Swapping side chains on a nanobody against inositol-1-monophosphatase

The starting design is a 122-residue nanobody modelled against helices and neighbouring loops of inositol-1-monophosphatase from Hyphomicrobiales. All structures and outcomes here are computed predictions, untested by experiment.

Target sequence: MRDELIGLAQAAGRIGLAYFRGAGTEKGVEEKGHLDLVTRADREVEAFLVSELQRLYPEDGICGEEGATHRPDARRQWVIDPIDGTFNFVRGMDPWAVSIGLYEDGAPAFGVIHAPARQETLSGGRGVDVLLNGEIVPPLPALDRKRGVIAVGFSTDTPVDKELAALRYILDDLKMTYRHCGSTTAAFLMLAAGQVDACLGFGVRSWDVMAALPVVEQLGGVSTIDWQASDILQKFDYLAGSAETVALARPILDWRPA

Starting nanobody: QVQLVESGGGSVQPGGSLRLSCVVSGYTVSNLNPGWFRQVPGKGLEWVSGIYNGGSITYYADSVKGRFTISQDNAKNTVYLQMNSLKPEDTAMYYCAAFRIDIEELDVTQYWGKGTQVTVSS

Co-folded model of the target and the binder:
Amino acid sequence: MRDELIGLAQAAGRIGLAYFRGAGTEKGVEEKGHLDLVTRADREVEAFLVSELQRLYPEDGICGEEGATHRPDARRQWVIDPIDGTFNFVRGMDPWAVSIGLYEDGAPAFGVIHAPARQETLSGGRGVDVLLNGEIVPPLPALDRKRGVIAVGFSTDTPVDKELAALRYILDDLKMTYRHCGSTTAAFLMLAAGQVDACLGFGVRSWDVMAALPVVEQLGGVSTIDWQASDILQKFDYLAGSAETVALARPILDWRPA
Amino acid sequence: QVQLVESGGGSVQPGGSLRLSCVVSGYTVSNLNPGWFRQVPGKGLEWVSGIYNGGSITYYADSVKGRFTISQDNAKNTVYLQMNSLKPEDTAMYYCAAFRIDIEELDVTQYWGKGTQVTVSS
Repeated sequence: MRDELIGLAQAAGRIGLAYFRGAGTEKGVEEKGHLDLVTRADREVEAFLVSELQRLYPEDGICGEEGATHRPDARRQWVIDPIDGTFNFVRGMDPWAVSIGLYEDGAPAFGVIHAPARQETLSGGRGVDVLLNGEIVPPLPALDRKRGVIAVGFSTDTPVDKELAALRYILDDLKMTYRHCGSTTAAFLMLAAGQVDACLGFGVRSWDVMAALPVVEQLGGVSTIDWQASDILQKFDYLAGSAETVALARPILDWRPA
Repeated sequence: QVQLVESGGGSVQPGGSLRLSCVVSGYTVSNLNPGWFRQVPGKGLEWVSGIYNGGSITYYADSVKGRFTISQDNAKNTVYLQMNSLKPEDTAMYYCAAFRIDIEELDVTQYWGKGTQVTVSS
């Protein structure tokens, strides 16, 4: 399972990378105007992933960001984001990734994250060693409060006051710093590498986090998402990371408009 | 030399149907991921539909989902767009496009047709 999914994520990543580095190349008879490369790349990568997952796991379901839905009542669901970090992708910034997550029996079970421009592949899950580029990843480090870092993932649908309150809490109440990575999966790559202590996101979808959460759990981390009480298709506000950091940051999720 | 030639446009009343065709020459359509785009004068291109994986996987813009159907006939090297329940807002120049990915060179080549006009009005 792991080796096949790593190969699949890497092959999907090369498709995305062709668009990422070849964007704006106009080969053909006539110039027709500006093409939205994100729309094209996302769908091409998702179509590839859907085709291969249906071949490898014909009885499993598939849920994709670009609208792929297959066997929604299956016990096992592949929850995919063909290109996480589309803002970074469009801008030519390299922290973007292919995400393949397994939702099994009402919980995230396994995941693969591949950031092709960074040449990084993270994989692992419940009861499965976490590998980064084939090397075993140690458990999440203990929080050093004086050097604490929270990776933040904000959404255009989130009230700006909510986002500002989160930043104020991190900087002023916790005396920590933050990183805005432009990609939820890139933030989780930093978390797995011990470079940040938690990830915070508002209004994320399951395909943004499905691959990463079982990795975080296997590394001794926690998440605030209650999958037993959730619809896989809903939006989430969440924290994930070291248990100590998540506990300290938890009040961020209790924000209410004034 | 890869060429895409659209046909099947025209004028139709609201609620009507049209079928667009795109004949591909100079390359095998099953090795391309063709699609349809449209443009209203003074606006940017809007993606309408795409067909992938040799014809087995399709995607649609939300504005046309349930009304339009993309299909591919590999023996005729042709892509189709069946447009049903047409609305005045579907009025546009419709372009066939195809994309060839070179994963070795990390490059994407685009091929475009000249377009076919669709007009939906009383």

Numbering runs sequentially along each chain, not by an antibody scheme. The binder's CDR2 lays Tyr52, Ile57 and Tyr59 along the target helix from Arg40 to Ser51. CDR3 reaches a second target helix, around Arg14 to Arg21, while the framework meets target loop residues Lys32 and Leu35. Each step makes one or more swaps in the best binder so far, called the incumbent.

The first step, Glu104Trp + Asp107Gln, gives a binder likely on par with the incumbent. In CDR3, position 104 only grazes target Arg14 with either side chain. Position 107 trades a hydrogen bond to target Thr25 for faint contact with target Ala18 and Gly22. The starting design stays.

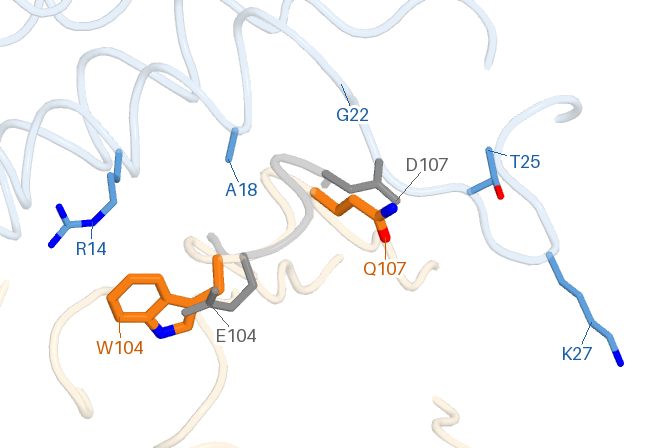
Glu104Trp + Asp107Gln near target Arg14, Ala18, Gly22 and Thr25, with old side chains gray, new ones orange and target residues blue. These views use one predicted model apiece and draw its polar contacts as dashes; the text goes by what most predictions agree on, which may be fewer bonds.

Against the incumbent, Tyr52Phe + Ile103Phe likely wins on binding. Without its hydroxyl, binder residue 52 loses a hydrogen bond to target Arg40, but its ring still lies against target Arg40, Arg43, Glu44 and Ala47. In CDR3, Phe103 keeps the backbone hydrogen bond to target Arg14 and adds packing against that residue and Ile15. Burying more nonpolar surface may outweigh the lost bond, though neither swap is tested alone. Both are carried forward.

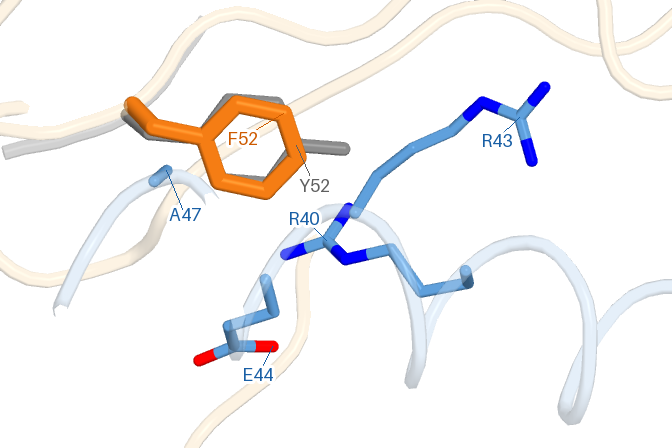
Tyr52Phe beside target Arg40, Arg43, Glu44 and Ala47.

Once Phe52Tyr + Phe99Leu is introduced, the nanobody is predicted to become a much weaker binder. This restores the hydroxyl at 52 and removes a CDR3 ring that rests on target Leu37 and Arg40. The variant cannot be placed reliably on the target, so there are no new contacts to explain the drop. It is discarded.

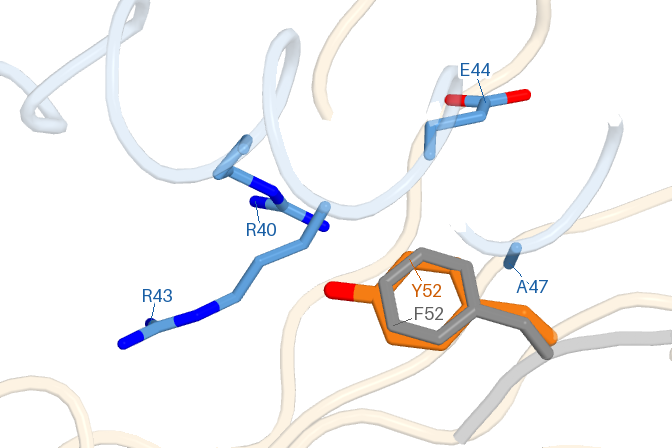
Phe52Tyr among target Arg40, Arg43, Glu44 and Ala47.

After Leu32Trp + Tyr111Phe, predicted affinity for the target is reduced. Neither position 32 in CDR1 nor 111 in CDR3 holds a lasting contact with the target, before or after. The contacts leave this loss unexplained, and the incumbent stands.

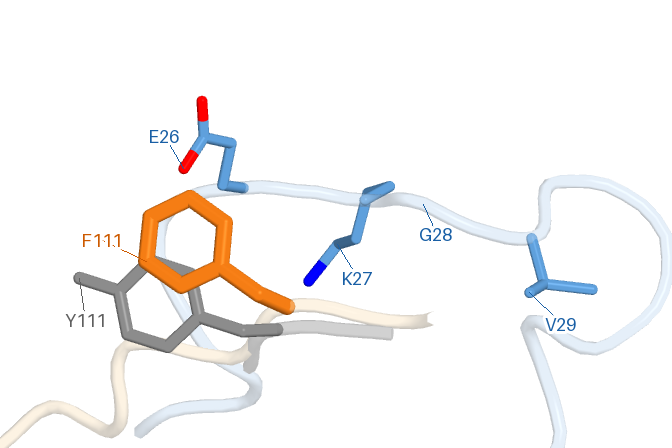
Tyr111Phe with target Glu26, Lys27, Gly28 and Val29.

The calculations indicate that Leu106Lys disfavors complex formation. The CDR3 leucine leans on target Leu17. Lysine keeps that contact but brings its positive charge close to target Arg21, and the backbone bond from binder Phe103 to target Arg14 disappears. Repulsion between like charges is a plausible cause, and the swap is dropped.

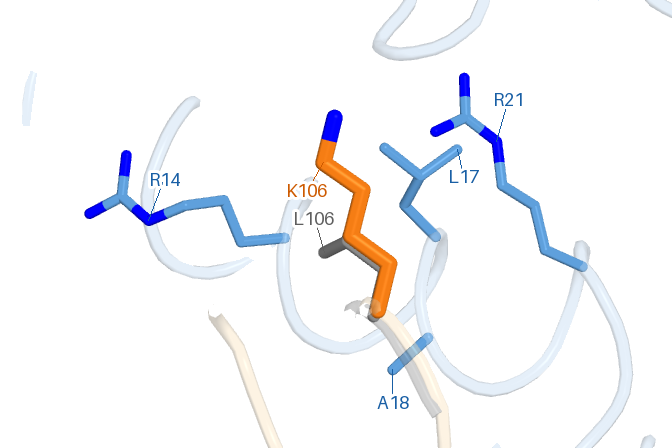
Leu106Lys beside target Arg14, Leu17, Ala18 and Arg21.

If Phe52Tyr + Gln110Phe goes ahead, the incumbent is expected to remain the better binder by far. Binder Tyr52 regains its hydrogen bond to target Arg40 but stops packing against target Arg43. In CDR3, position 110 keeps target Leu37 and exchanges target Gly24 for Tyr19 and Val29. An extra hydrogen bond and new aromatic contacts need not add up to a better design, and the pair is rejected.

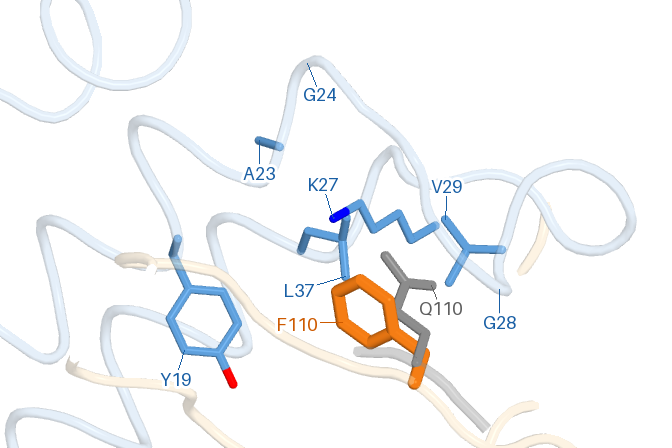
Gln110Phe among target Tyr19, Gly24, Val29 and Leu37.

The step Gly50Asp + Leu106Gly gives a binder likely tighter than the incumbent. Gly50 in CDR2 has no stable target contact, whereas aspartate forms salt bridges with target Arg40 and Arg43. These arginines sit about one helical turn apart, so a single carboxylate can reach both. Binder Gly106 gives up the packing on target Leu17 and only skims that helix. The salt bridges are the likelier source of the gain, though the pairing prevents a firm assignment. Both swaps are kept.

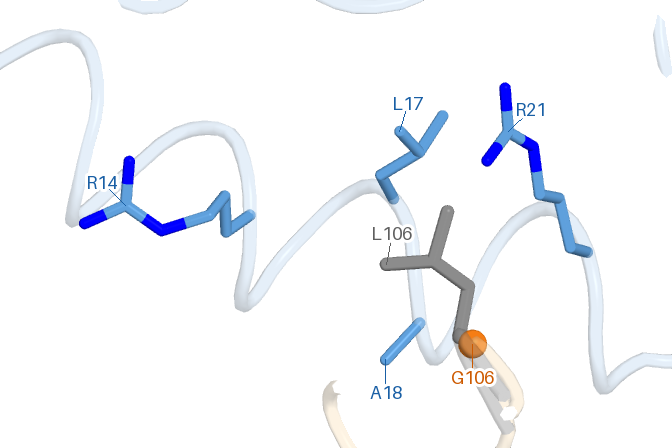
Leu106Gly beside target Arg14, Leu17, Ala18 and Arg21.

Set against this incumbent, Val108Phe + Tyr111Trp likely loses on binding. Val108 in CDR3 fits against target Ala18 and Tyr19, while the larger phenylalanine leaves Ala18 and reaches target Leu37. Binder position 111 loses its light touch on target Gly28. Nearby, binder Asp107 loses a salt bridge to target Lys27, and binder Thr109 also comes away from that lysine, suggesting that the added bulk displaces the loop. Neither swap is kept.

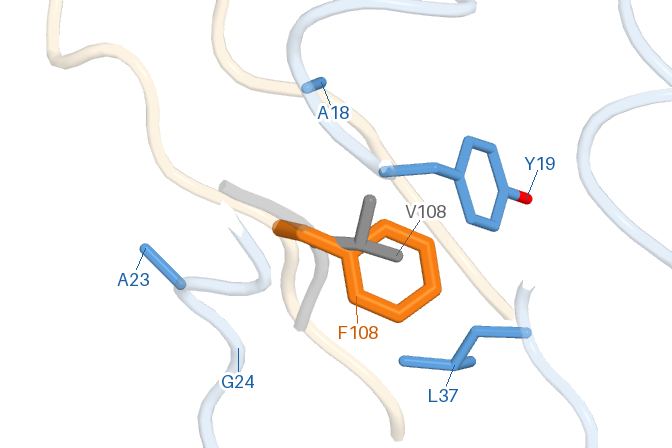
Val108Phe among target Ala18, Tyr19 and Leu37.

With Phe52Tyr + Phe99Leu introduced again, now alongside Asp50, the nanobody becomes a far weaker binder in the model. Tyr52 neither packs against nor bonds to target Arg40. Leu99 retains the phenylalanine's contacts with target Leu35 and Arg40 and adds target Tyr19 and Leu37. However, binder Ile57 and Tyr59 lose packing on target Ser51 and Glu46 respectively, so CDR2 may sit less snugly. The incumbent holds.

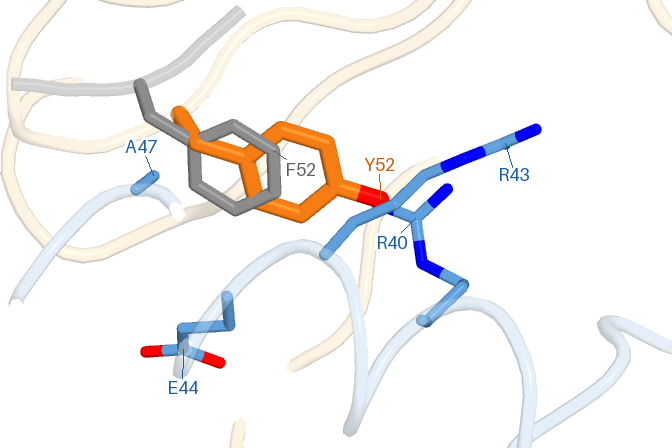
Phe52Tyr facing target Arg40, Arg43, Glu44 and Ala47.

After Ile57Asp + Ile101Arg, computed affinity is sharply reduced. Ile57 in CDR2 covers target Ala47, Val50 and Ser51, and Ile101 in CDR3 covers target Ile15 and Tyr19. No dependable binding geometry emerges for the variant. Putting charges on these largely nonpolar patches probably carries a high cost in lost hydration, and both isoleucines stay.

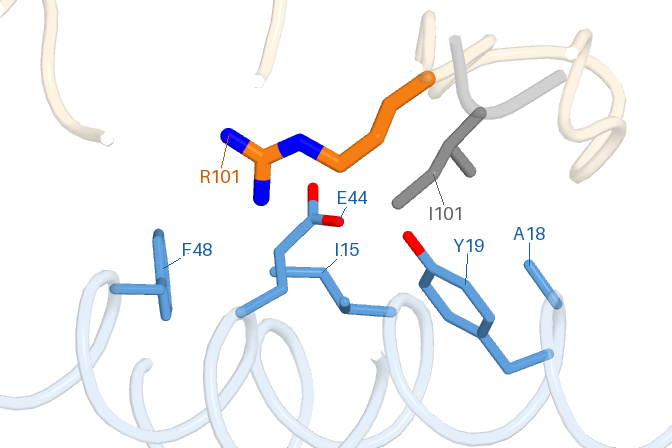
Ile101Arg, laid onto the earlier design's pose, near target Ile15, Ala18, Tyr19, Glu44 and Phe48.

According to the calculations, Tyr59Gln + Tyr111His strongly disfavors the complex. Binder Tyr59 spans target Arg43, Glu46 and Glu66 and hydrogen bonds to Glu46. Glutamine holds only Arg43, through packing and a bond to its backbone. Binder His111 brushes target Gly28 much as tyrosine does, so the loss of the broad ring at 59 is the more obvious suspect. The pair is set aside.

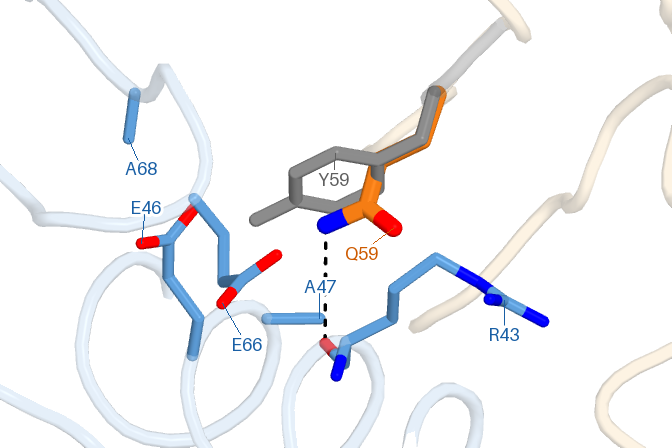
Tyr59Gln beside target Arg43, Glu46, Ala47 and Glu66.

If Gly106Glu goes ahead, the incumbent is predicted to be outperformed as a binder. Where glycine hardly reaches the helix, glutamate lies against target Arg21 and forms a salt bridge with it. Framework Trp112 also gains contact with target Val29. Lysine and glutamate have each been tried alone at 106, in different backgrounds and with opposite results, which points to charge pairing with target Arg21. Glu106 is carried forward.

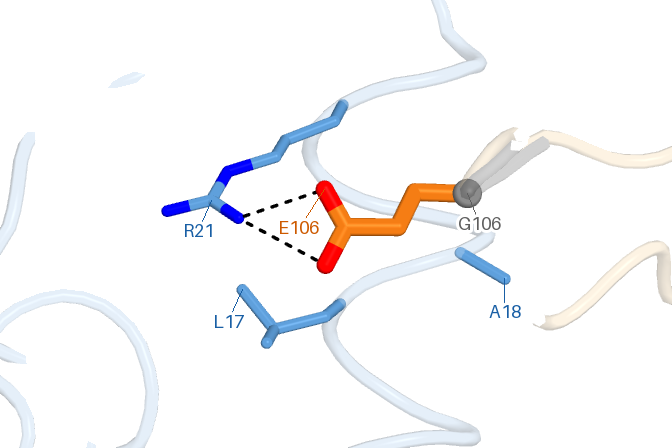
Gly106Glu beside target Leu17, Ala18 and Arg21.

The single swap Gln110Phe leaves binding likely level with the incumbent's. The CDR3 glutamine makes only glancing contacts. Phenylalanine settles against target Gly24, Thr25, Glu26, Leu35 and Leu37, and its backbone hydrogen bonds to that of target Thr25 and Lys27. The contacts do not explain why so much new interface brings no clear gain, and Gln110 remains.

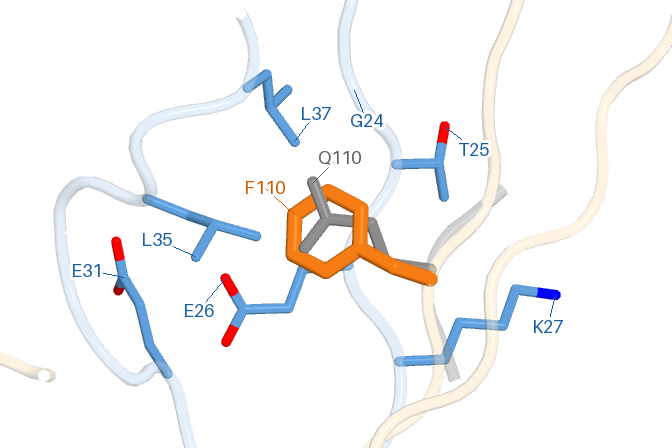
Gln110Phe among target Gly24, Thr25, Glu26, Lys27, Leu35 and Leu37.

Against the incumbent, Asp50Gly + Phe103Leu likely loses heavily on binding. Binder Leu103 still touches target Arg14 and Ile15, as the ring does, but Gly50 forfeits the salt bridges to target Arg40 and Arg43. This fits an important role for Asp50, although the smaller side chain at 103 may contribute. Both swaps are declined.

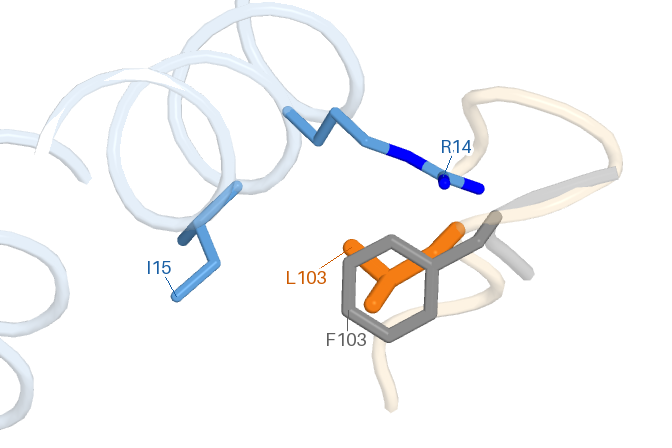
Phe103Leu next to target Arg14 and Ile15.

Once Phe99Leu + Asp107Tyr is in place, the nanobody is expected to bind more weakly. Leu99 keeps target Leu35 and Arg40 and adds target Tyr19. Binder Tyr107 rests on target Gly22 and cannot replace the aspartate's salt bridge to target Lys27. Either the missing charge pair or the missing ring at 99 could be responsible, and the incumbent is retained.

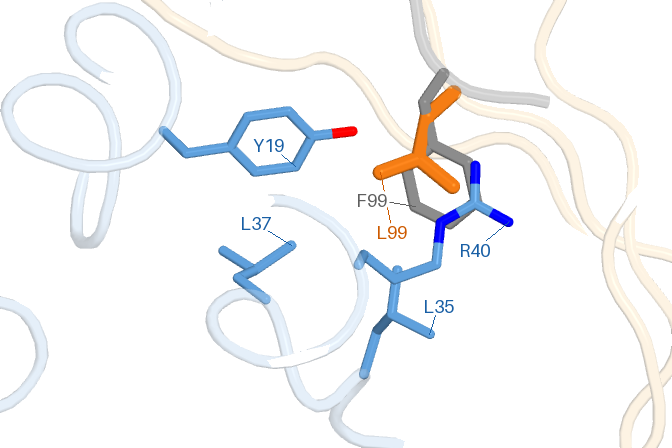
Phe99Leu among target Tyr19, Leu35, Leu37 and Arg40.

After Asp50Ile + Tyr59Ile, modelled affinity is greatly reduced. These CDR2 isoleucines can supply neither the salt bridges to target Arg40 and Arg43 nor the hydrogen bond to target Glu46. A mismatch with this charged surface is a reasonable inference, but the variant has no trustworthy placement to check it against. It is not kept.

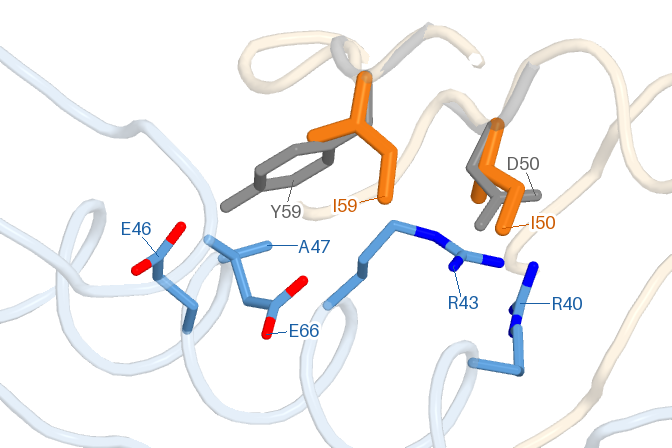
Asp50Ile + Tyr59Ile, laid onto the earlier design's pose, near target Arg40, Arg43, Glu46 and Glu66.

The best design overall differs from the start by Gly50Asp + Tyr52Phe + Ile103Phe + Leu106Glu. It is predicted to bind far better than the starting nanobody, with a confidently modelled interface.

Final nanobody: QVQLVESGGGSVQPGGSLRLSCVVSGYTVSNLNPGWFRQVPGKGLEWVSDIFNGGSITYYADSVKGRFTISQDNAKNTVYLQMNSLKPEDTAMYYCAAFRIDFEEEDVTQYWGKGTQVTVSS

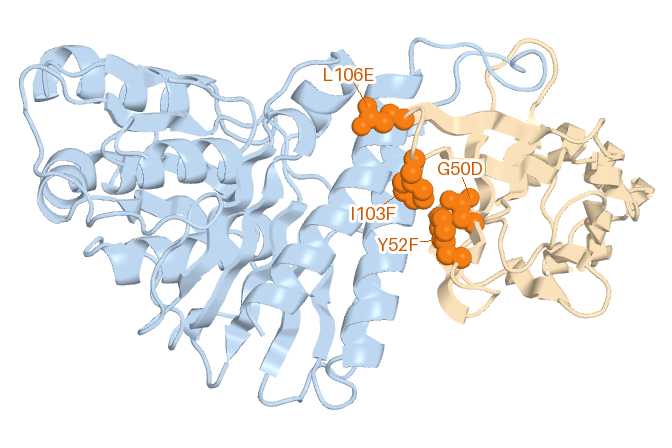
The whole final complex, with the target pale blue, the binder pale orange and side chains that differ from the start as orange spheres.

For this target, the predictions favor acidic side chains opposite its basic ones: binder Asp50 at target Arg40 and Arg43, binder Glu106 at target Arg21, and binder Asp107 at target Lys27. Of these, only Glu106 is supported by an isolated swap. They also favor aromatic rings at binder positions 52, 59, 99 and 103, with phenylalanine over tyrosine at 52, and aliphatic side chains at 57, 101 and 108 on the helices' nonpolar patches, though all of this rests on paired swaps. They argue against a positive charge near target Arg21, charges on those nonpolar patches, extra bulk at binder positions 108 and 111 together, and stripping the polar groups from binder positions 50 and 59.